An aspartate in a loop, just ahead of a leucine-rich β-strand, marked the binding site on the target, a 3-deoxy-D-manno-octulosonate 8-phosphate phosphatase from the FCB group of bacteria. A 94-residue minibinder was varied against this site. All structures and binding outcomes here were computed, and none was measured.

Target sequence: MIDLSGTRLLALDVDGVLTDGGLYYGPDGVVLRFSAEDGAGLVALREMDYSVALVSFRDFPAARRRAADLGIDLLCLGSADKESALRKLCGLLSISCGQALFMGDGLMDLPAIRTAGIGACPCDAHPEVRAVCDIVTSRPGGRGAVREVADMILGRTQDG

Starting binder: SLARLVRDFRAAARRLRRRFGARAILILGEENGRPTFTLQFVDRRGNPDREEFRREARESYIEIRDRFRRENPEDVEWTFIFVTPDGDISIEAD

In the starting model, the binder's first strand paired with the target's strand, binder Leu26 and Leu28 making backbone hydrogen bonds to target Asp73, Leu75 and Leu77. On one face of this joined sheet, binder Arg23, Ile25, Ile27 and Gln40 met the target helix bearing Arg64 and Ala68. On the other, the binder's first helix stretched from target Leu92 to Asp73. Each candidate was made from the running best, initially this design, and compared with it.

As a result of L26H, much of the predicted affinity was lost. Binder Leu26 had lain against target Leu74 while its backbone bonded to Asp73 and Leu75. With histidine, no reliable bound arrangement emerged, suggesting that a polar ring suited this greasy spot poorly.

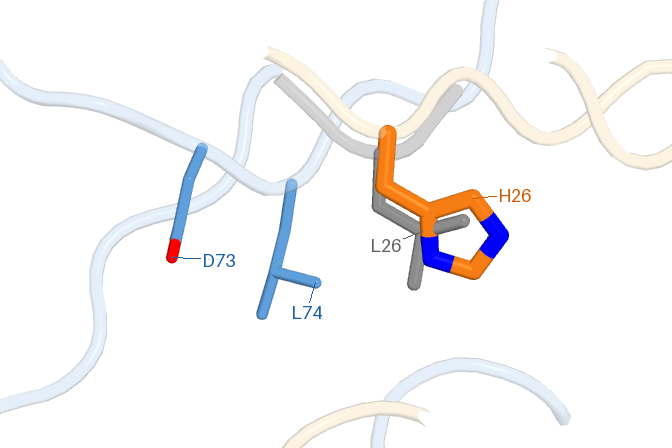
Binder mutation L26H near target Asp73 and Leu74, with the old side chain gray, the new one orange and target residues blue. In every panel, a dashed line is a polar contact in that particular model; the discussion ignores those that don't recur across predictions.

Predicted affinity after R23T and Q40D together was reduced. Binder Arg23 had rested on target Ala68, and Gln40, in the binder's second strand, had hydrogen-bonded to target Arg64; the shorter replacements hardly reached either. Binder Arg44 found target Ala68 and Asp69, while binder Arg10 lost its bond to target Ser51. Neither mutation could be blamed alone.

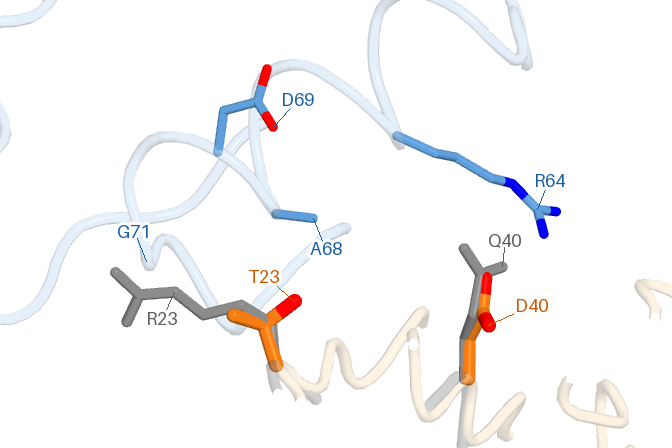
R23T and Q40D with target Arg64, Ala68, Asp69 and Gly71.

The I25P candidate's modelled grip was far looser than before. Binder Ile25 had nestled against target Ala68, Asp73 and Leu75, whereas the proline version could not be placed with confidence. Proline lacks an amide hydrogen and restricts the backbone, so it probably distorted the pairing strand.

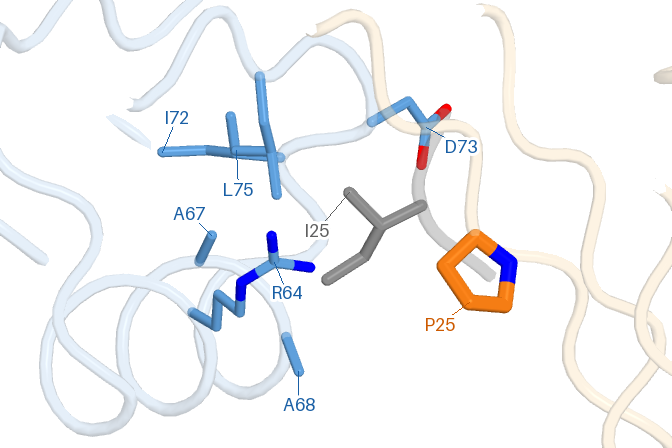
I25P among target Arg64, Ala68, Asp73 and Leu75.

Predicted engagement by the candidate combining V6K and I27K waned sharply. Val6, in the binder's first helix, had touched target Leu92, and binder Ile27 had covered target Arg64, Leu75 and Leu77. No dependable complex was found. Either lysine could have been at fault, since each brought a charge to a largely nonpolar contact.

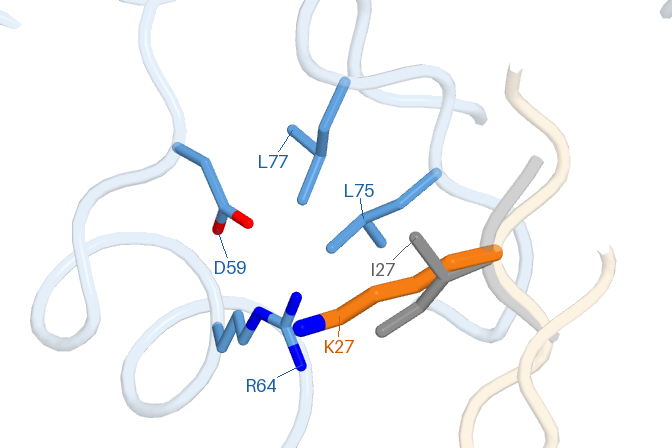
I27K, laid onto the earlier design's pose, with target Asp59, Arg64, Leu75 and Leu77.

G29L cost a great deal of predicted affinity. Gly29, in the binder's first strand, had only grazed target Leu77, and leucine packed against it more fully. The contacts did not explain the loss, a reminder that added packing need not improve a design.

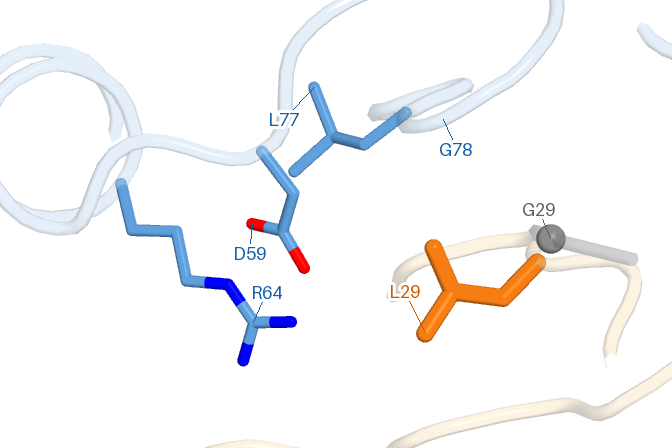
G29L beside target Asp59, Arg64, Leu77 and Gly78.

After L26I, computed affinity was reduced. Isoleucine kept the backbone bonds to target Asp73 and Leu75 and the contact with Leu74, so the contacts offered no explanation. Possibly a side chain branching closer to the backbone fitted less comfortably.

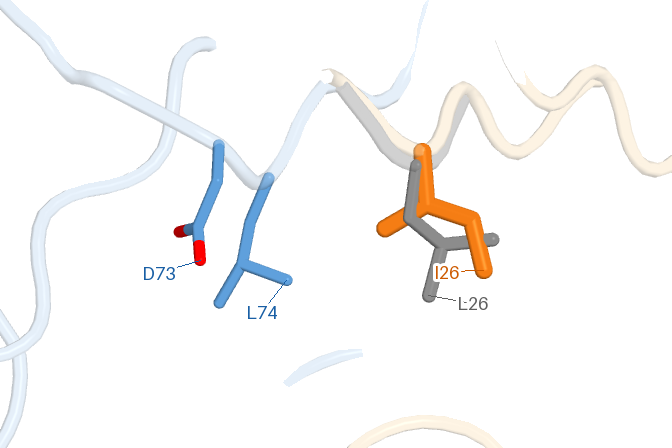
L26I with target Asp73 and Leu74.

The R23H candidate's hold on the target was predicted to be looser. Like arginine, binder His23 leaned on target Ala68, and it added contact with Gly71 and a hydrogen bond to the Ile72 backbone. Those gains left the decline unexplained, although arginine's reach or charge may have mattered.

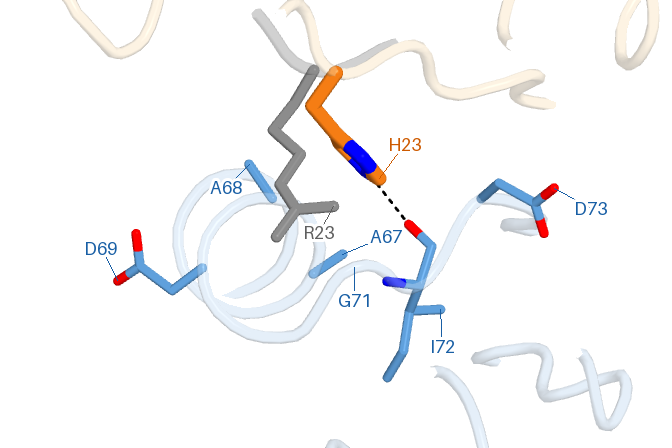
R23H near target Ala68, Asp69, Gly71 and Ile72.

With R10N, modelled engagement fell steeply. From the binder's first helix, Arg10 had formed a salt bridge with target Asp73 and a hydrogen bond with Ser51, despite the like charge of target Arg46 nearby. Asparagine, short and neutral, probably could not replace those links, and the model settled on no trustworthy placement.

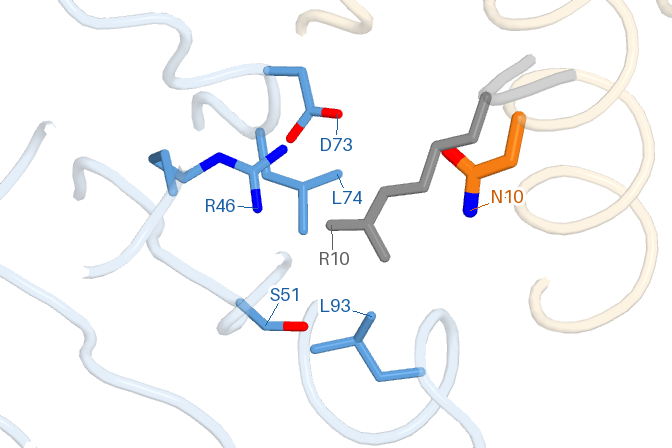
R10N with target Arg46, Ser51 and Asp73.

As a result of R23E and I27T, predicted affinity dropped. Binder Glu23 merely brushed target Ala68 and Gly71, while Thr27 kept target Leu75 but gave up Arg64 and Leu77. The bond from binder Gln40 to Arg64 also vanished. New contacts, from binder Leu28 to target Lys88 and binder Phe37 to target Leu92, apparently did not compensate, and the two mutations' effects could not be separated.

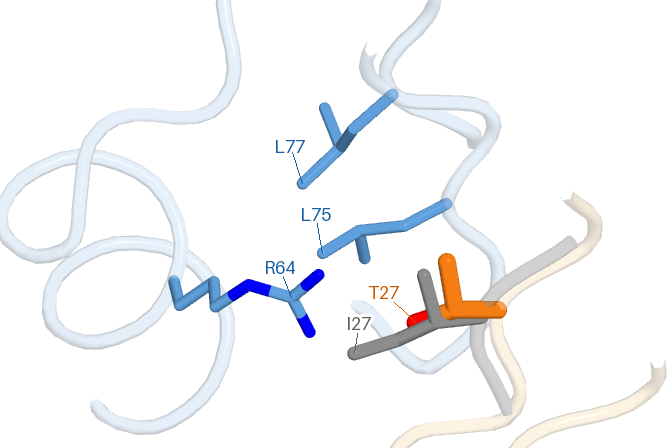
I27T against target Arg64, Leu75 and Leu77.

Expected affinity after R10Y was greatly reduced, and no convincing complex formed in the model. Tyrosine offered bulk and a hydroxyl, but these apparently could not stand in for the guanidinium group through which binder Arg10 had paired with target Asp73.

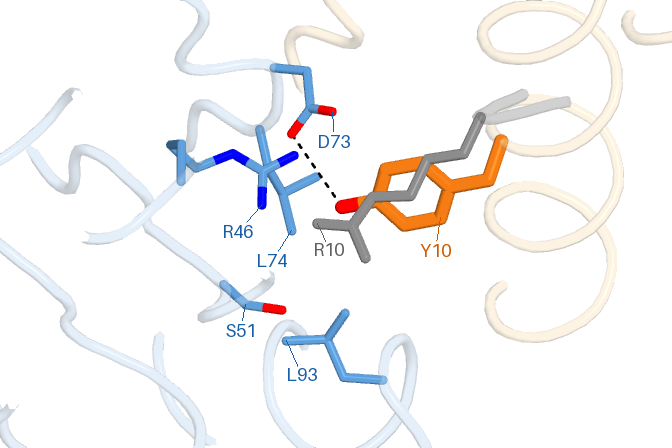
R10Y near target Arg46, Ser51, Asp73 and Leu93.

The I25S candidate's predicted grip was about as tight as before, and the mutation was not kept. Serine gave up packing with target Ala68 and Leu75, stayed against Asp73 and hydrogen-bonded to the Ile72 backbone. Binder Gln40 also let go of target Arg64. The new polar bond may have offset these losses.

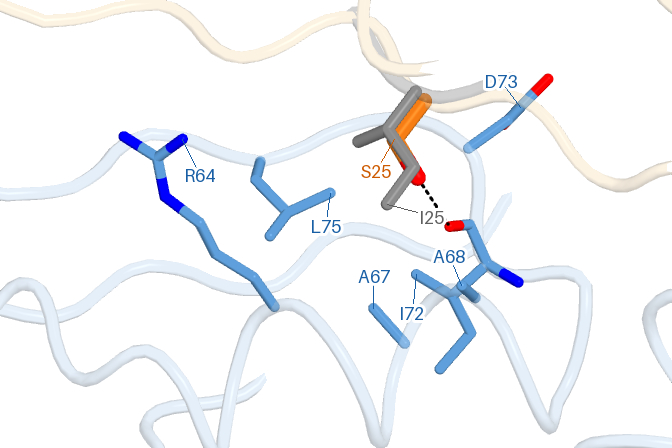
I25S among target Ala68, Ile72, Asp73 and Leu75.

Computed engagement by the L26K candidate waned severely. Where binder Leu26 had paired with the target strand and touched Leu74, lysine left the binder's position uncertain. Burying a charge there was probably costly, consistent with the histidine result.

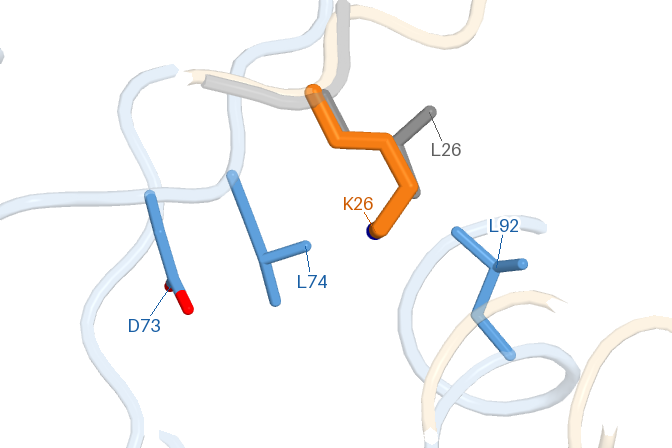
L26K, laid onto the earlier design's pose, with target Asp73, Leu74 and Leu92.

With E30R, a large share of predicted affinity was lost. Glu30, in the binder's first strand, had made only glancing contact with target Leu77. Arginine reversed the charge and sat close to target Lys88, so repulsion was a plausible cause.

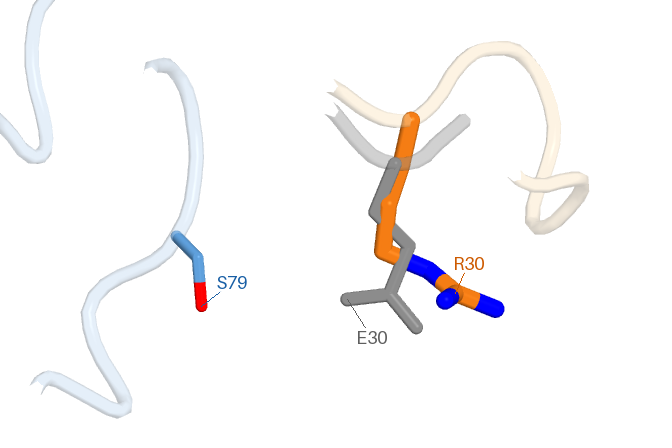
E30R beside target Ser79.

Predicted affinity after F9L was essentially unchanged, and the starting design remained the running best. Phe9, in the binder's first helix, had rested against target Asp73, which leucine scarcely reached. That ring contact therefore seemed to contribute little.

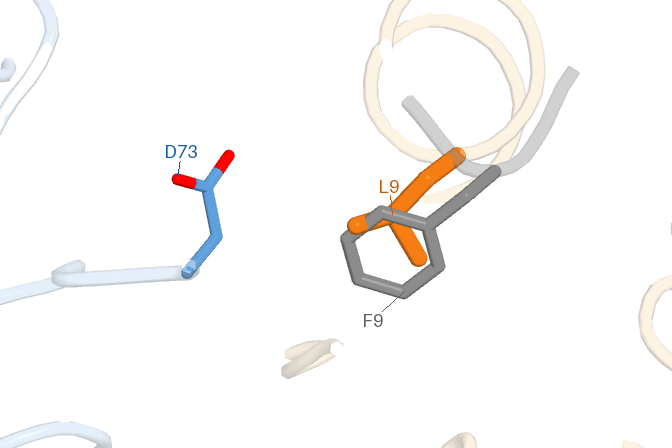
F9L next to target Asp73.

The R10K candidate's modelled grip was far looser than before. Binder Arg10 had bonded to both target Asp73 and Ser51, but with lysine no credible bound arrangement appeared. Positive charge alone was evidently not enough. Taken with the asparagine and tyrosine results, this suggested that the position depended on arginine's long reach and its flat tip, which can donate several hydrogen bonds at once.

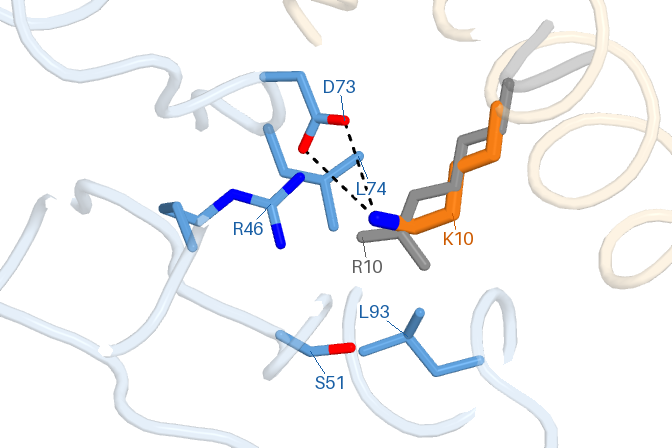
R10K with target Arg46, Ser51 and Asp73.

Predicted engagement by the V6H candidate intensified, making it the running best. Binder Val6 had simply touched target Leu92. Histidine kept that contact, reached Leu93 and hydrogen-bonded to the Leu92 backbone, probably a good match for a helix end, where carbonyls often lack partners. Elsewhere, binder Leu2 gained target Lys88, binder Leu5 met target Leu92, and binder Arg10 traded its bond to target Ser51 for a salt bridge with Asp49.

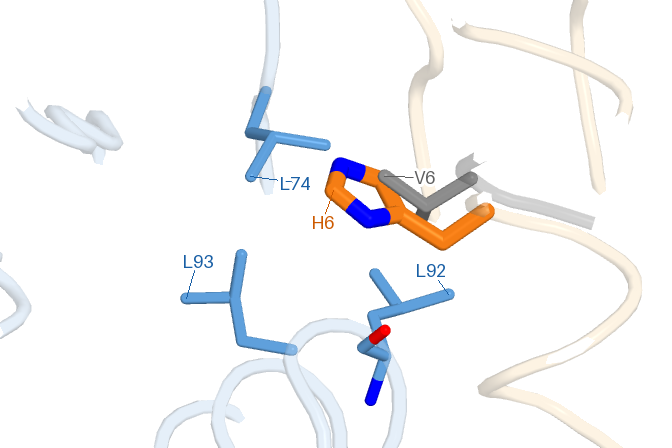
V6H with target Leu74, Leu92 and Leu93.

When I25L was added to V6H, predicted affinity rose, and both were carried forward. In the running best, binder Ile25 had contacted target Ala67, Ala68, Asp73 and Leu75. Leucine exchanged Asp73 for Arg64, and binder His6 picked up target Leu74. Branching farther from the backbone may have let leucine fit better against the helix's small alanines and the aliphatic stem of Arg64.

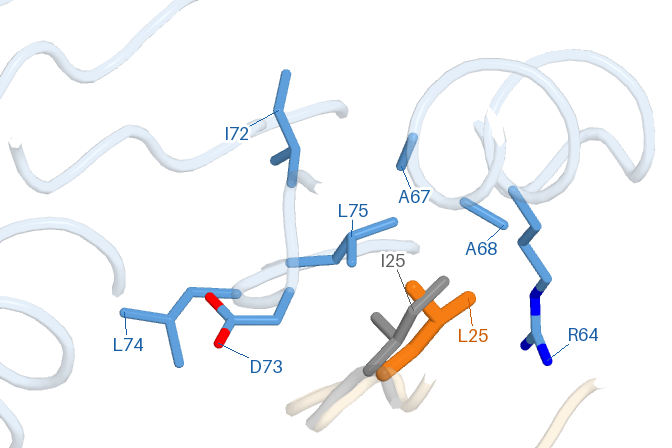
I25L among target Arg64, Ala67, Ala68, Asp73 and Leu75.

Computed affinity after R44M and I81V together was improved, and this candidate became the running best. Arg44, in a binder loop, had only skimmed target Asp69, and methionine lay just as lightly against Ala68 and Asp69. In the binder's third strand, neither Ile81 nor Val81 did more than graze target Arg64. Binder His6 meanwhile lost its contact with target Leu74. These contacts did not account for the gain, and neither mutation could be credited alone.

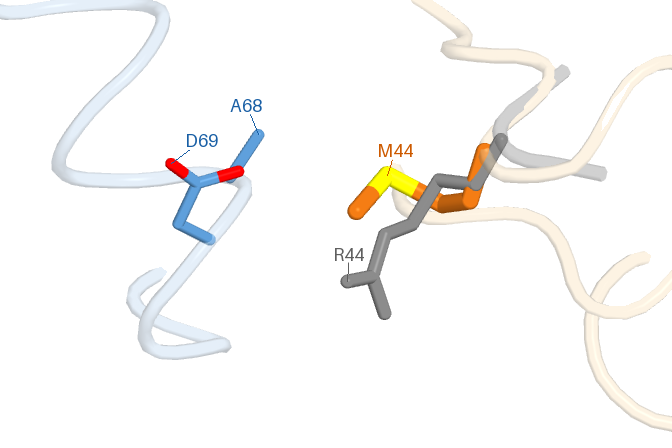
R44M beside target Ala68 and Asp69.

The best design overall thus carried V6H, I25L, R44M and I81V. It was predicted to bind far better than the starting design, through a confidently modelled interface.

Final binder: SLARLHRDFRAAARRLRRRFGARALLILGEENGRPTFTLQFVDMRGNPDREEFRREARESYIEIRDRFRRENPEDVEWTFVFVTPDGDISIEAD

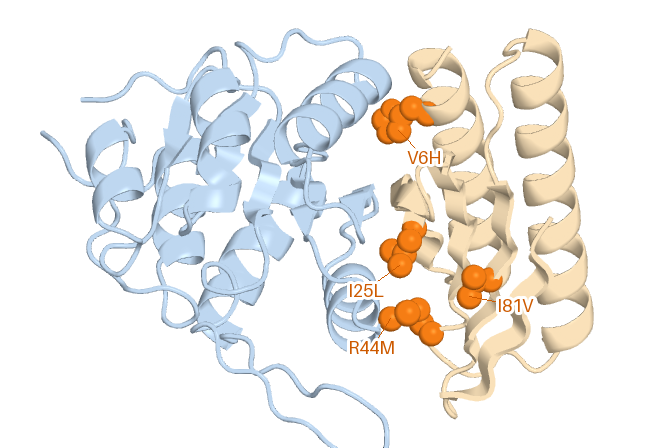
The whole final complex, with the target pale blue, the binder pale orange and the side chains that differ from the start as orange spheres.

Against this target, the predictions favored a binder strand pairing with the backbone of target Asp73, Leu75 and Leu77 through binder Leu26 and Leu28. Leucine was preferred at position 26 even over isoleucine. Toward the target's Arg64 helix, they favored leucine at binder position 25, alongside the retained Arg23, nonpolar Ile27 and hydrogen-bonding Gln40, although the last two were never changed alone. In the binder's first helix, they favored arginine at position 10, within reach of target Asp49 or Asp73, and histidine at position 6, packing against target Leu92 and bonding to its backbone. Position 9 tolerated leucine, and at the rim Met44 and Val81 were favored as a pair. The predictions argued against proline at binder position 25, polar or charged side chains at 26, bulk in place of Gly29, and a positive charge at 30, near target Lys88.